Nanobody design against an Aliivibrio HPt domain-containing protein

The target was an HPt domain-containing protein from Aliivibrio, possibly a single domain of it: MINISILEEMFDGDKDILRQLFELYLEEHSTLSDTINEQYKNNKLPELFRTFHTLYGALSNLCEEDILPLIKAIEANAKNHETPPQHSIDSVIAELAKIKQQMTDYLND

The starting nanobody, numbered sequentially along its chain, was: QLQLVESGGGLVQAGGSMRLSCAASRNIRLMSMGWHRQAPGKQRELVAKIEDDGTYYADSVKGRFTISRDNTKNTVYLQMNSLKVEDTAVYYCAAAFPGLRKSYWGQGTQVTVSS

Folding the sequences together gives this model.
């Protein structure tokens, strides 16, 4: 999950910049889970590496607290031409749904 | 929408100095900010980048160029010292949120270094 309270603190309560960031994230990552599943099922490890590398950067900037180590592990597997465990992929996809909900709730508030 | 406007370019003799400015129309605090350049007939290249946790410089400019930012003015600077003819290019300001693909670009400012 992302830490919205820390994000607000970091930016002195600038809600406009957080709304802009969440809108852009949702726009760019609206199909992220489908992309991850397709890359994983087809063993597209170079693509999976790039997807997880970008995701690590985006979620780090959003003060994510739960799955960053797992994302880094999957990135490293893909970089080394090793298929990540299915349960790791499933855990990331489940958490991405929670993060999407956090952002959606924030934008609707 | 975020808009970026470069200024400060022009003609300068080799060995001289110049400072470029990039004014942003919105808060840039969360953004990765950078300067790119494109010489005639060449591909655009990253020159310098500034993020919350550090700076990056291309090897060709390291030690001569300094990127900095003033978040209170939503402005990014490129101080260029010991200029060489090879530094002649159009310089572009760029912005992105780390880990997202969307990039914002200025119109560019010409820097010409004469020998």
């Amino acid at each position: 999950m992302i830490n919205i309270s820390i994000l607000e603190e970091m930016f002195d309560g600038d809600k406009d910049i957080l709304r802009q960031l969440f809108e852009l994230y949702l726009e760019e990552h609206s199909t992220l889970s489908d992309t991850i599943n397709e890359q994983y099922k087809n063993n597209k490890l170079p693509e999976l590496f790039r997807t997880f590398h970008t995701l690590y950067g985006a979620l780090s900037n959003l003060c994510e607290e739960d799955i960053l180590p797992l994302i880094k592990a999957i990135e490293a597997n893909a970089k080394n031409h090793e298929t990540p465990p299915q349960h790791s992929i499933d855990s990331v996809i489940a958490e991405l749904a929670k993060i999407k909900q956090q952002m959606t709730d924030y934008l609707n508030d | 929408q975020l808009q970026l406007v470069e200024s400060g370019g022009g003609l300068v003799q080799a060995g001289g100095s110049m400072r470029l400015s990039c004014a942003a129309s919105r808060n840039i605090r969360l953004m990765s900010m950078g300067w790119h350049r494109q010489a005639p007939g060449k591909q655009r290249e990253l020159v310098a980048k500034i993020e919350d946790d550090g700076t990056y410089y291309a090897d060709s400019v390291k030690g001569r160029f300094t990127i900095s930012r003033d978040n209170t003015k939503n402005t990014v600077y490129l101080q260029m010292n010991s200029l060489k003819v090879e530094d002649t290019a159009v310089y572009y300001c760029a912005a992105a949120f780390p880990g997202l693909r969307k990039s914002y670009w200025g119109q560019g400012t010409q820097v010409t270094v004469s020998s």

All structures and effects on binding were computed, and none was measured.

The first candidate carried L30I in the binder's CDR1. Leu30 had no assignable contacts, since the starting design could not be placed reliably on the target. In the L30I variant, predicted binding was weaker. Its placement was also uncertain, so contacts offered no explanation.

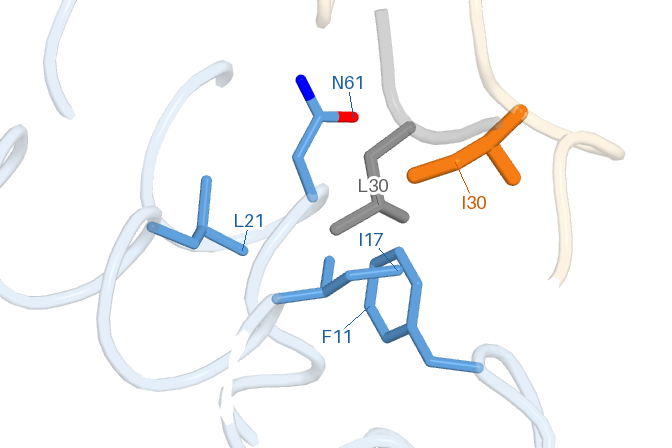
L30I near target Phe11, Ile17, Leu21 and Asn61, with the old side chain gray, the new one orange and target residues blue. Dashes in these pictures mark polar contacts in a single prediction; the text counts only contacts that most of the models share.

The next candidate put aromatic rings at binder Arg29 and Leu30, neither with known partners, through R29F and L30F. With these changes, the model gave looser binding. No dependable pose emerged, and the starting sequence remained the working design.

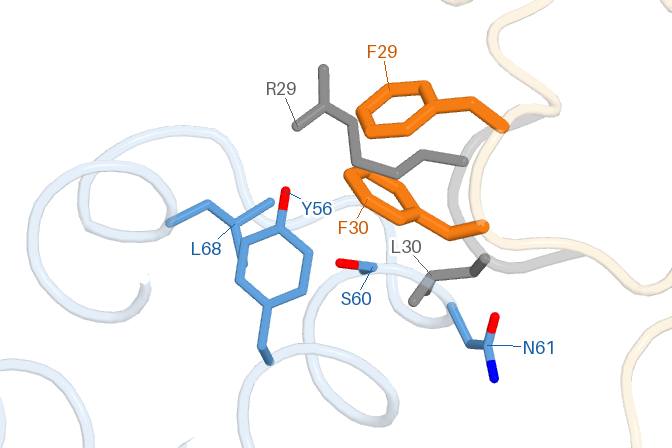
R29F and L30F near target Tyr56, Ser60, Asn61 and Leu68, with the old binder laid onto the new pose.

In CDR3, F97R and R101N replaced a ring with a charge and a charge with an amide, again at sites without defined contacts. When they were introduced, the predicted complex was weaker. The pose stayed unresolved, and both were dropped.

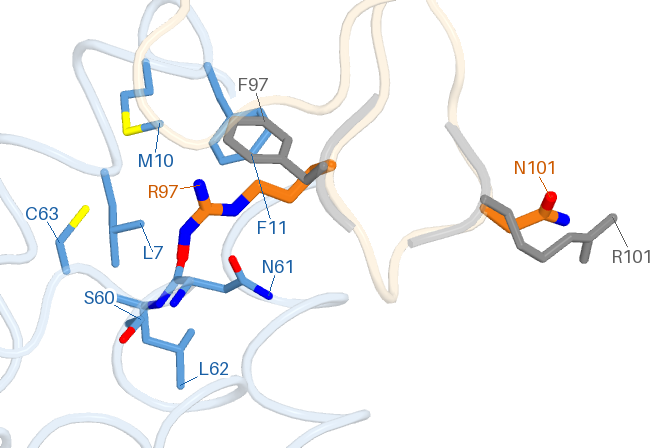
F97R and R101N near target Met10, Phe11, Asn61 and Leu62, with the old binder laid onto the new pose.

R26N and N27S shortened two CDR1 side chains whose partners were likewise unknown. Predicted binding with this pair improved greatly, and it became the working design. The nanobody now took a definite pose. Its Asn26 hydrogen-bonded to target Asp14 and Asp16 and lay against Ile17. Its Ser27 touched target Phe11 and Asp14, with a hydrogen bond to Asp12 and a backbone hydrogen bond to Asp14. Short hydrogen-bond donors probably suited this acidic stretch, though neither change was tested alone here.

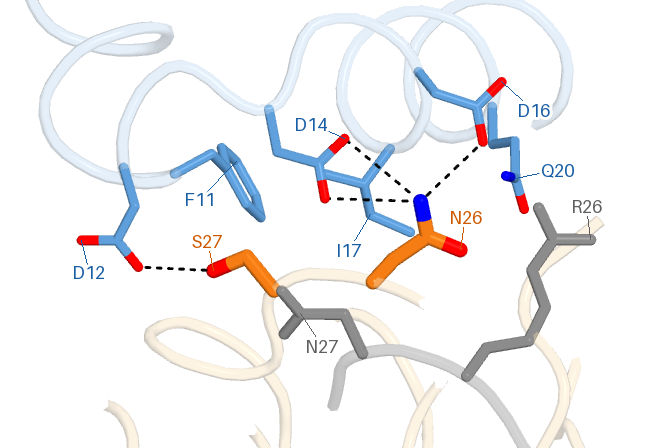
R26N and N27S with target Phe11, Asp12, Asp14, Asp16 and Ile17.

M31F and R101I came next. Binder Met31 had no consistent contact, while Arg101 lay against target Glu28 and made a backbone hydrogen bond to it. The pair made computed binding stronger, and both were carried forward. The new Phe31 nestled against target Phe11, Ile17 and Leu21, and Ile101 kept the arginine's contacts. Binder Phe97 left target Ile17 and Leu24 for Asn61 and Leu62. The ring at 31 appeared to cover a hydrophobic patch that flexible methionine had not held.

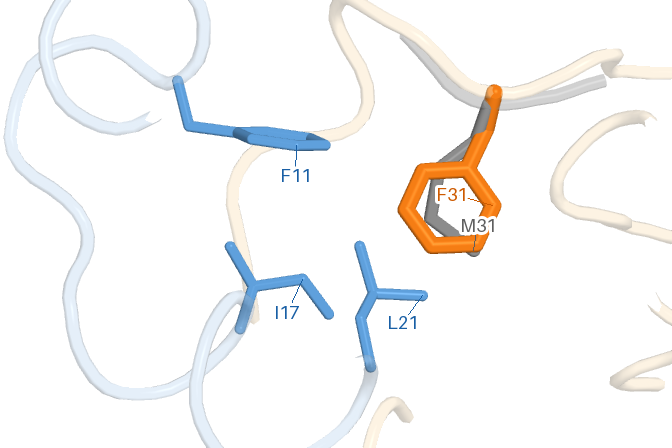
M31F with target Phe11, Ile17 and Leu21.

F31M exchanged that ring on target Phe11, Ile17 and Leu21 for the original methionine, leaving binder Ile101 in place. In this variant, the modelled association was far weaker than in the working design. Met31 again found no stable partner, and binder Phe97 lost target Asn61 and Leu62. This isolated the value of Phe31, which was kept and may have helped position CDR3 as well.

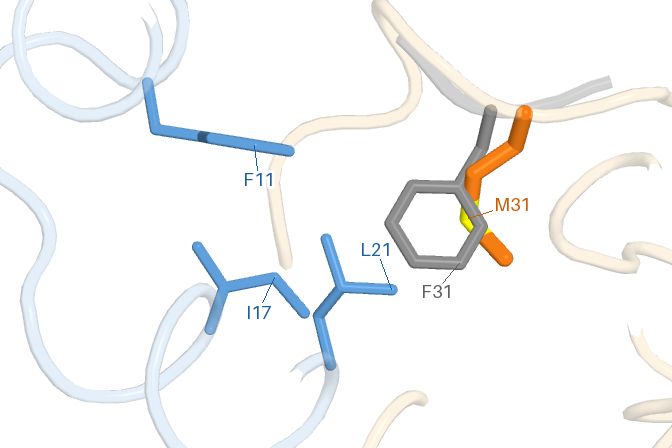
F31M with target Phe11, Ile17 and Leu21.

Another candidate combined S27W and P98H. Binder Ser27 had touched target Phe11 and Asp14, and binder Pro98 had met target Asn61, each also making a backbone hydrogen bond. Introducing the pair gave much looser predicted binding, and it was set aside. The pose became uncertain. Tryptophan may have crowded the acidic loop, or losing proline may have loosened CDR3.

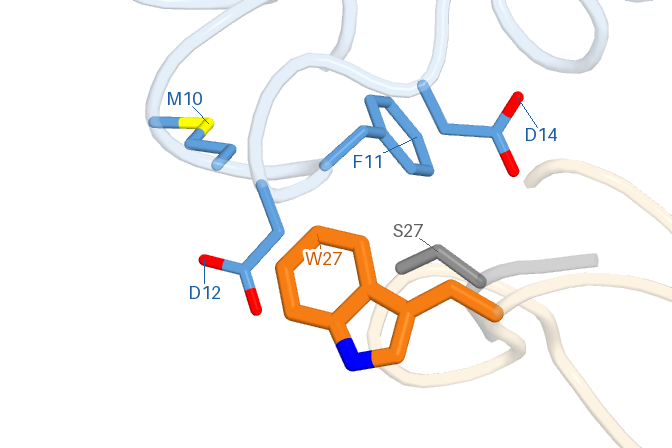
S27W with target Met10, Phe11, Asp12 and Asp14.

R29W replaced an arginine that formed a salt bridge with target Asp12, rested on Met10 and hydrogen-bonded to that residue's backbone. With tryptophan introduced, the computed complex was much weaker, so Arg29 stayed. Trp29 still touched target Met10 but made neither polar interaction. Binder Ser27 also lost its packing against target Asp14, as did binder Phe97 against target Phe11. Nonpolar bulk apparently could not replace the charge pairing and hydrogen bond.

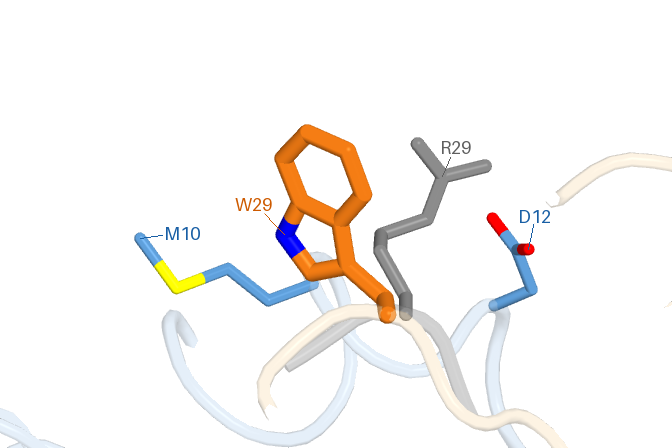
R29W with target Met10 and Asp12.

R29M and L100V altered the same arginine along with binder Leu100, which lay against target Leu24, Tyr25 and Glu28. Predicted binding worsened sharply, and neither was kept. The nanobody could not be placed with confidence. Methionine cannot form a salt bridge, and valine may have been too short to reach the helix, but the two effects could not be separated.

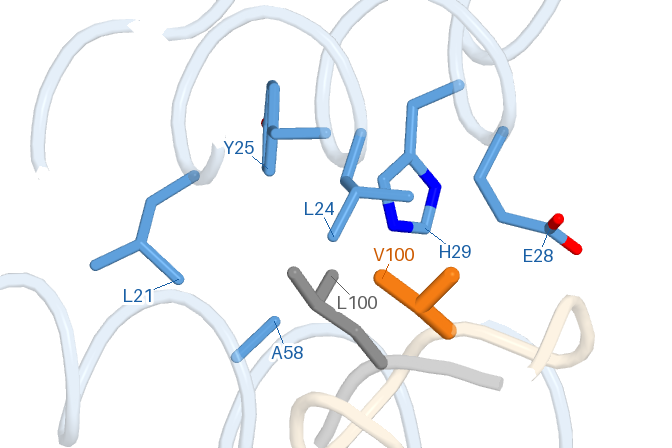
L100V with target Leu21, Leu24, Tyr25 and Glu28.

L30I and F31L changed neighbouring binder residues, the first touching target Met10 and Phe11 and the second target Phe11, Ile17 and Leu21. Together they made modelled binding far weaker and were discarded. No reliable pose remained. Since both replacements were hydrophobic, the patch probably depended on side-chain shape too.

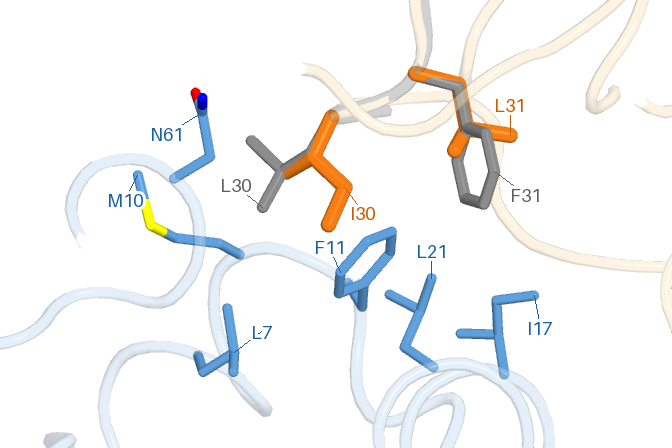
L30I and F31L near target Met10, Phe11, Ile17 and Leu21, with the variant laid onto the earlier design's pose.

K102L replaced a CDR3 lysine that leaned on target Leu24 and made a backbone hydrogen bond to Glu28. In the K102L variant, binding was predicted to be far weaker, and lysine was retained. The placement was too doubtful to show why, although a positive charge near target Glu28 may have mattered.

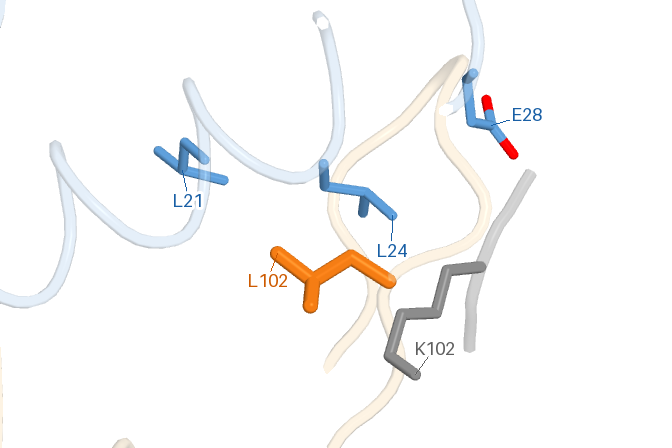
K102L with target Leu21, Leu24 and Glu28.

K102W put an aromatic side chain at the same site beside target Leu24 and Glu28. With it, the model showed much looser binding, and the working design stood. Again there was no settled pose. Two hydrophobic replacements of different size had fared alike, suggesting a need for lysine's charge or flexibility.

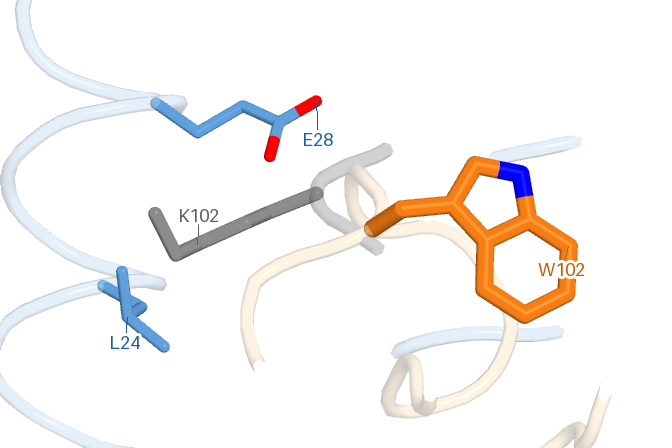
K102W with target Leu24 and Glu28.

F31Y and L100Y placed tyrosines at the binder's contacts with target Phe11, Ile17 and Leu21 and with target Leu24, Tyr25 and Glu28, respectively. When both were introduced, the predicted complex was far weaker, and they were dropped. The pose was indeterminate. Burying a hydroxyl at 31 or fitting a ring at 100 could each have been costly.

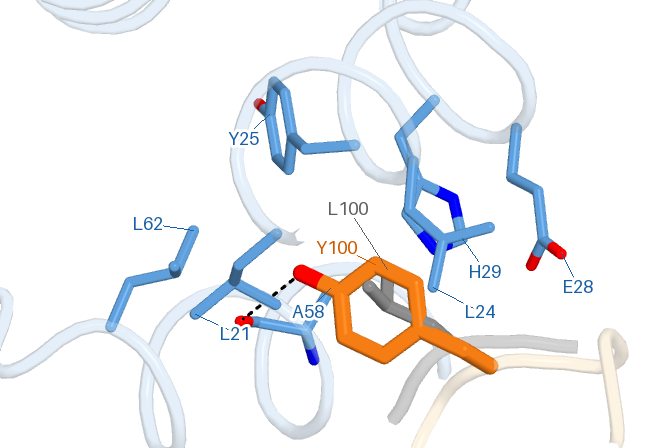
L100Y with target Leu21, Leu24, Tyr25 and Glu28.

L100W alone enlarged the leucine lying on target Leu24, Tyr25 and Glu28. Computed binding worsened greatly, so Leu100 stayed. No trustworthy contacts could be read. Tryptophan was plausibly too large, and a close fit to leucine would also agree with the valine and tyrosine candidates, though those carried second changes.

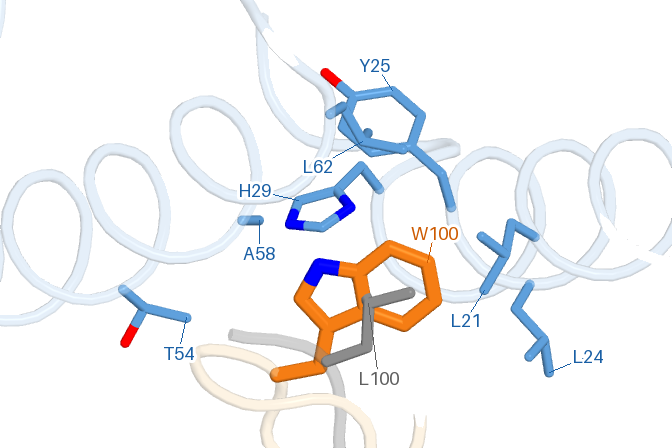
L100W with target Leu21, Leu24, Tyr25, His29 and Ala58.

L30W and F31N enlarged the binder residue on target Met10 and Phe11 and made its neighbour on target Phe11, Ile17 and Leu21 small and polar. The pair made predicted binding much weaker and was not adopted. The nanobody lost its defined placement, perhaps because an amide covered the hydrophobic patch poorly or because tryptophan crowded it.

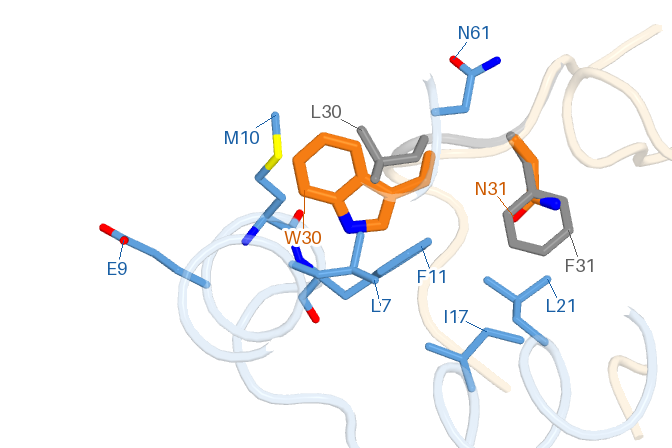
L30W and F31N near target Met10, Phe11, Ile17 and Leu21, with the variant laid onto the earlier design's pose.

S27Q lengthened the serine that touched target Phe11 and Asp14 and made a backbone hydrogen bond to the latter. In this variant, predicted binding was about as strong as in the working design, which was left unchanged. Gln27 preserved those contacts and also touched target Asp12, while binder Phe97 lost target Phe11. There seemed to be room for a longer polar side chain, but it added no hydrogen bond.

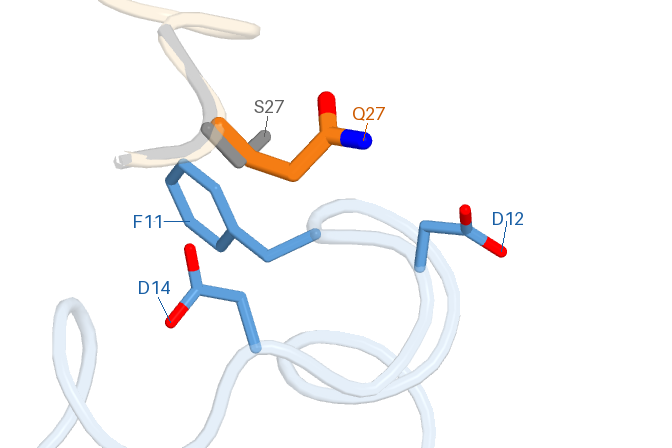
S27Q with target Phe11, Asp12 and Asp14.

F97E and Y104F were tried together in CDR3. Binder Phe97 had sat among target Phe11, Leu21, Asn61 and Leu62, whereas binder Tyr104 only grazed target Leu24. Introducing them gave far looser computed binding, and both were rejected. No clear pose was found. A carboxylate in mostly nonpolar surroundings seemed the likelier cause, though it was not tested alone.

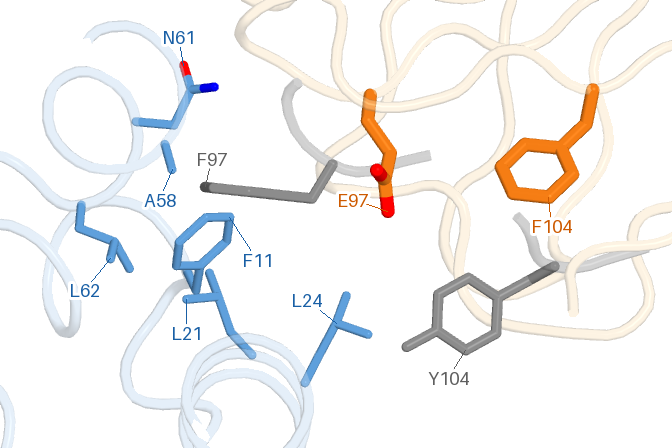
F97E and Y104F with target Phe11, Leu21, Leu24, Asn61 and Leu62.

S27N restored the starting asparagine in place of the serine on target Phe11 and Asp14. When it was introduced, the predicted complex was tighter, and this became the working design. Asn27 kept the serine's contacts and added hydrogen bonds to target Asp12 and the backbone of Phe11, although binder Phe97 lost touch with target Phe11. Its amide probably sat at a better distance for bonding than glutamine's. This also hinted that the earlier gain from R26N and N27S had come from position 26.

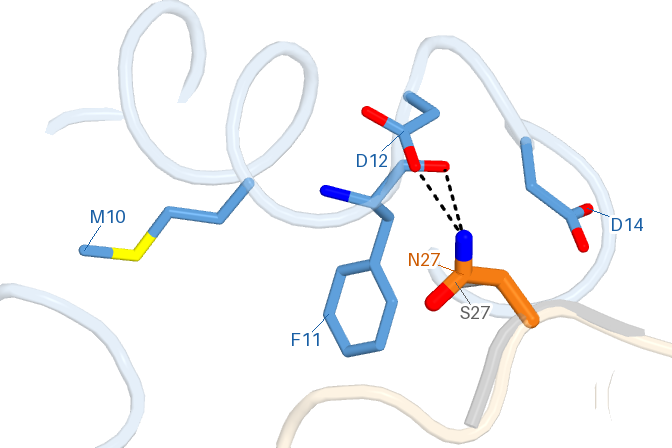
S27N with target Met10, Phe11, Asp12 and Asp14.

That candidate was the best overall, differing from the start by R26N, M31F and R101I, with a confidently modelled interface and far stronger predicted binding: QLQLVESGGGLVQAGGSMRLSCAASNNIRLFSMGWHRQAPGKQRELVAKIEDDGTYYADSVKGRFTISRDNTKNTVYLQMNSLKVEDTAVYYCAAAFPGLIKSYWGQGTQVTVSS

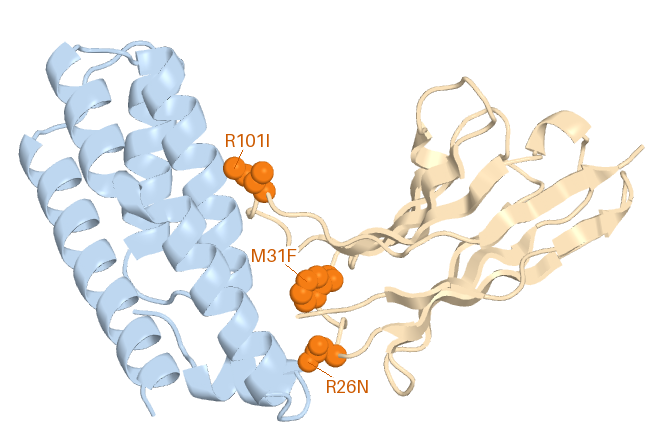
The whole final complex, with the target pale blue, the binder pale orange and the side chains that differ from the start as orange spheres.

The predictions favored a binder that met the target's acidic Asp12, Asp14 and Asp16 with polar CDR1 residues: short amides at 26 and 27 for hydrogen bonds, and arginine at 29 for a salt bridge. Beside these, they favored closely fitting hydrophobic side chains, leucine at 30 and especially phenylalanine at 31, over target Met10, Phe11, Ile17 and Leu21. In CDR3, Phe97 and Pro98 covered the area around target Asn61, a medium-sized Leu100 fitted against target Leu24, Tyr25 and Glu28, and binder Ile101 and Lys102 made backbone hydrogen bonds to target Glu28.

The clearest things to avoid, from single changes, were tryptophan at binder position 29 or 100, methionine at 31, and a hydrophobic replacement for Lys102. Paired changes argued less directly against polar groups at 31, charge at 97, reshaping Leu30, and bulky rings at 27 or 98. Added hydrophobic bulk was favored at position 31, where it met a matching nonpolar patch, but not where it displaced the binder's charged Arg29 or Lys102.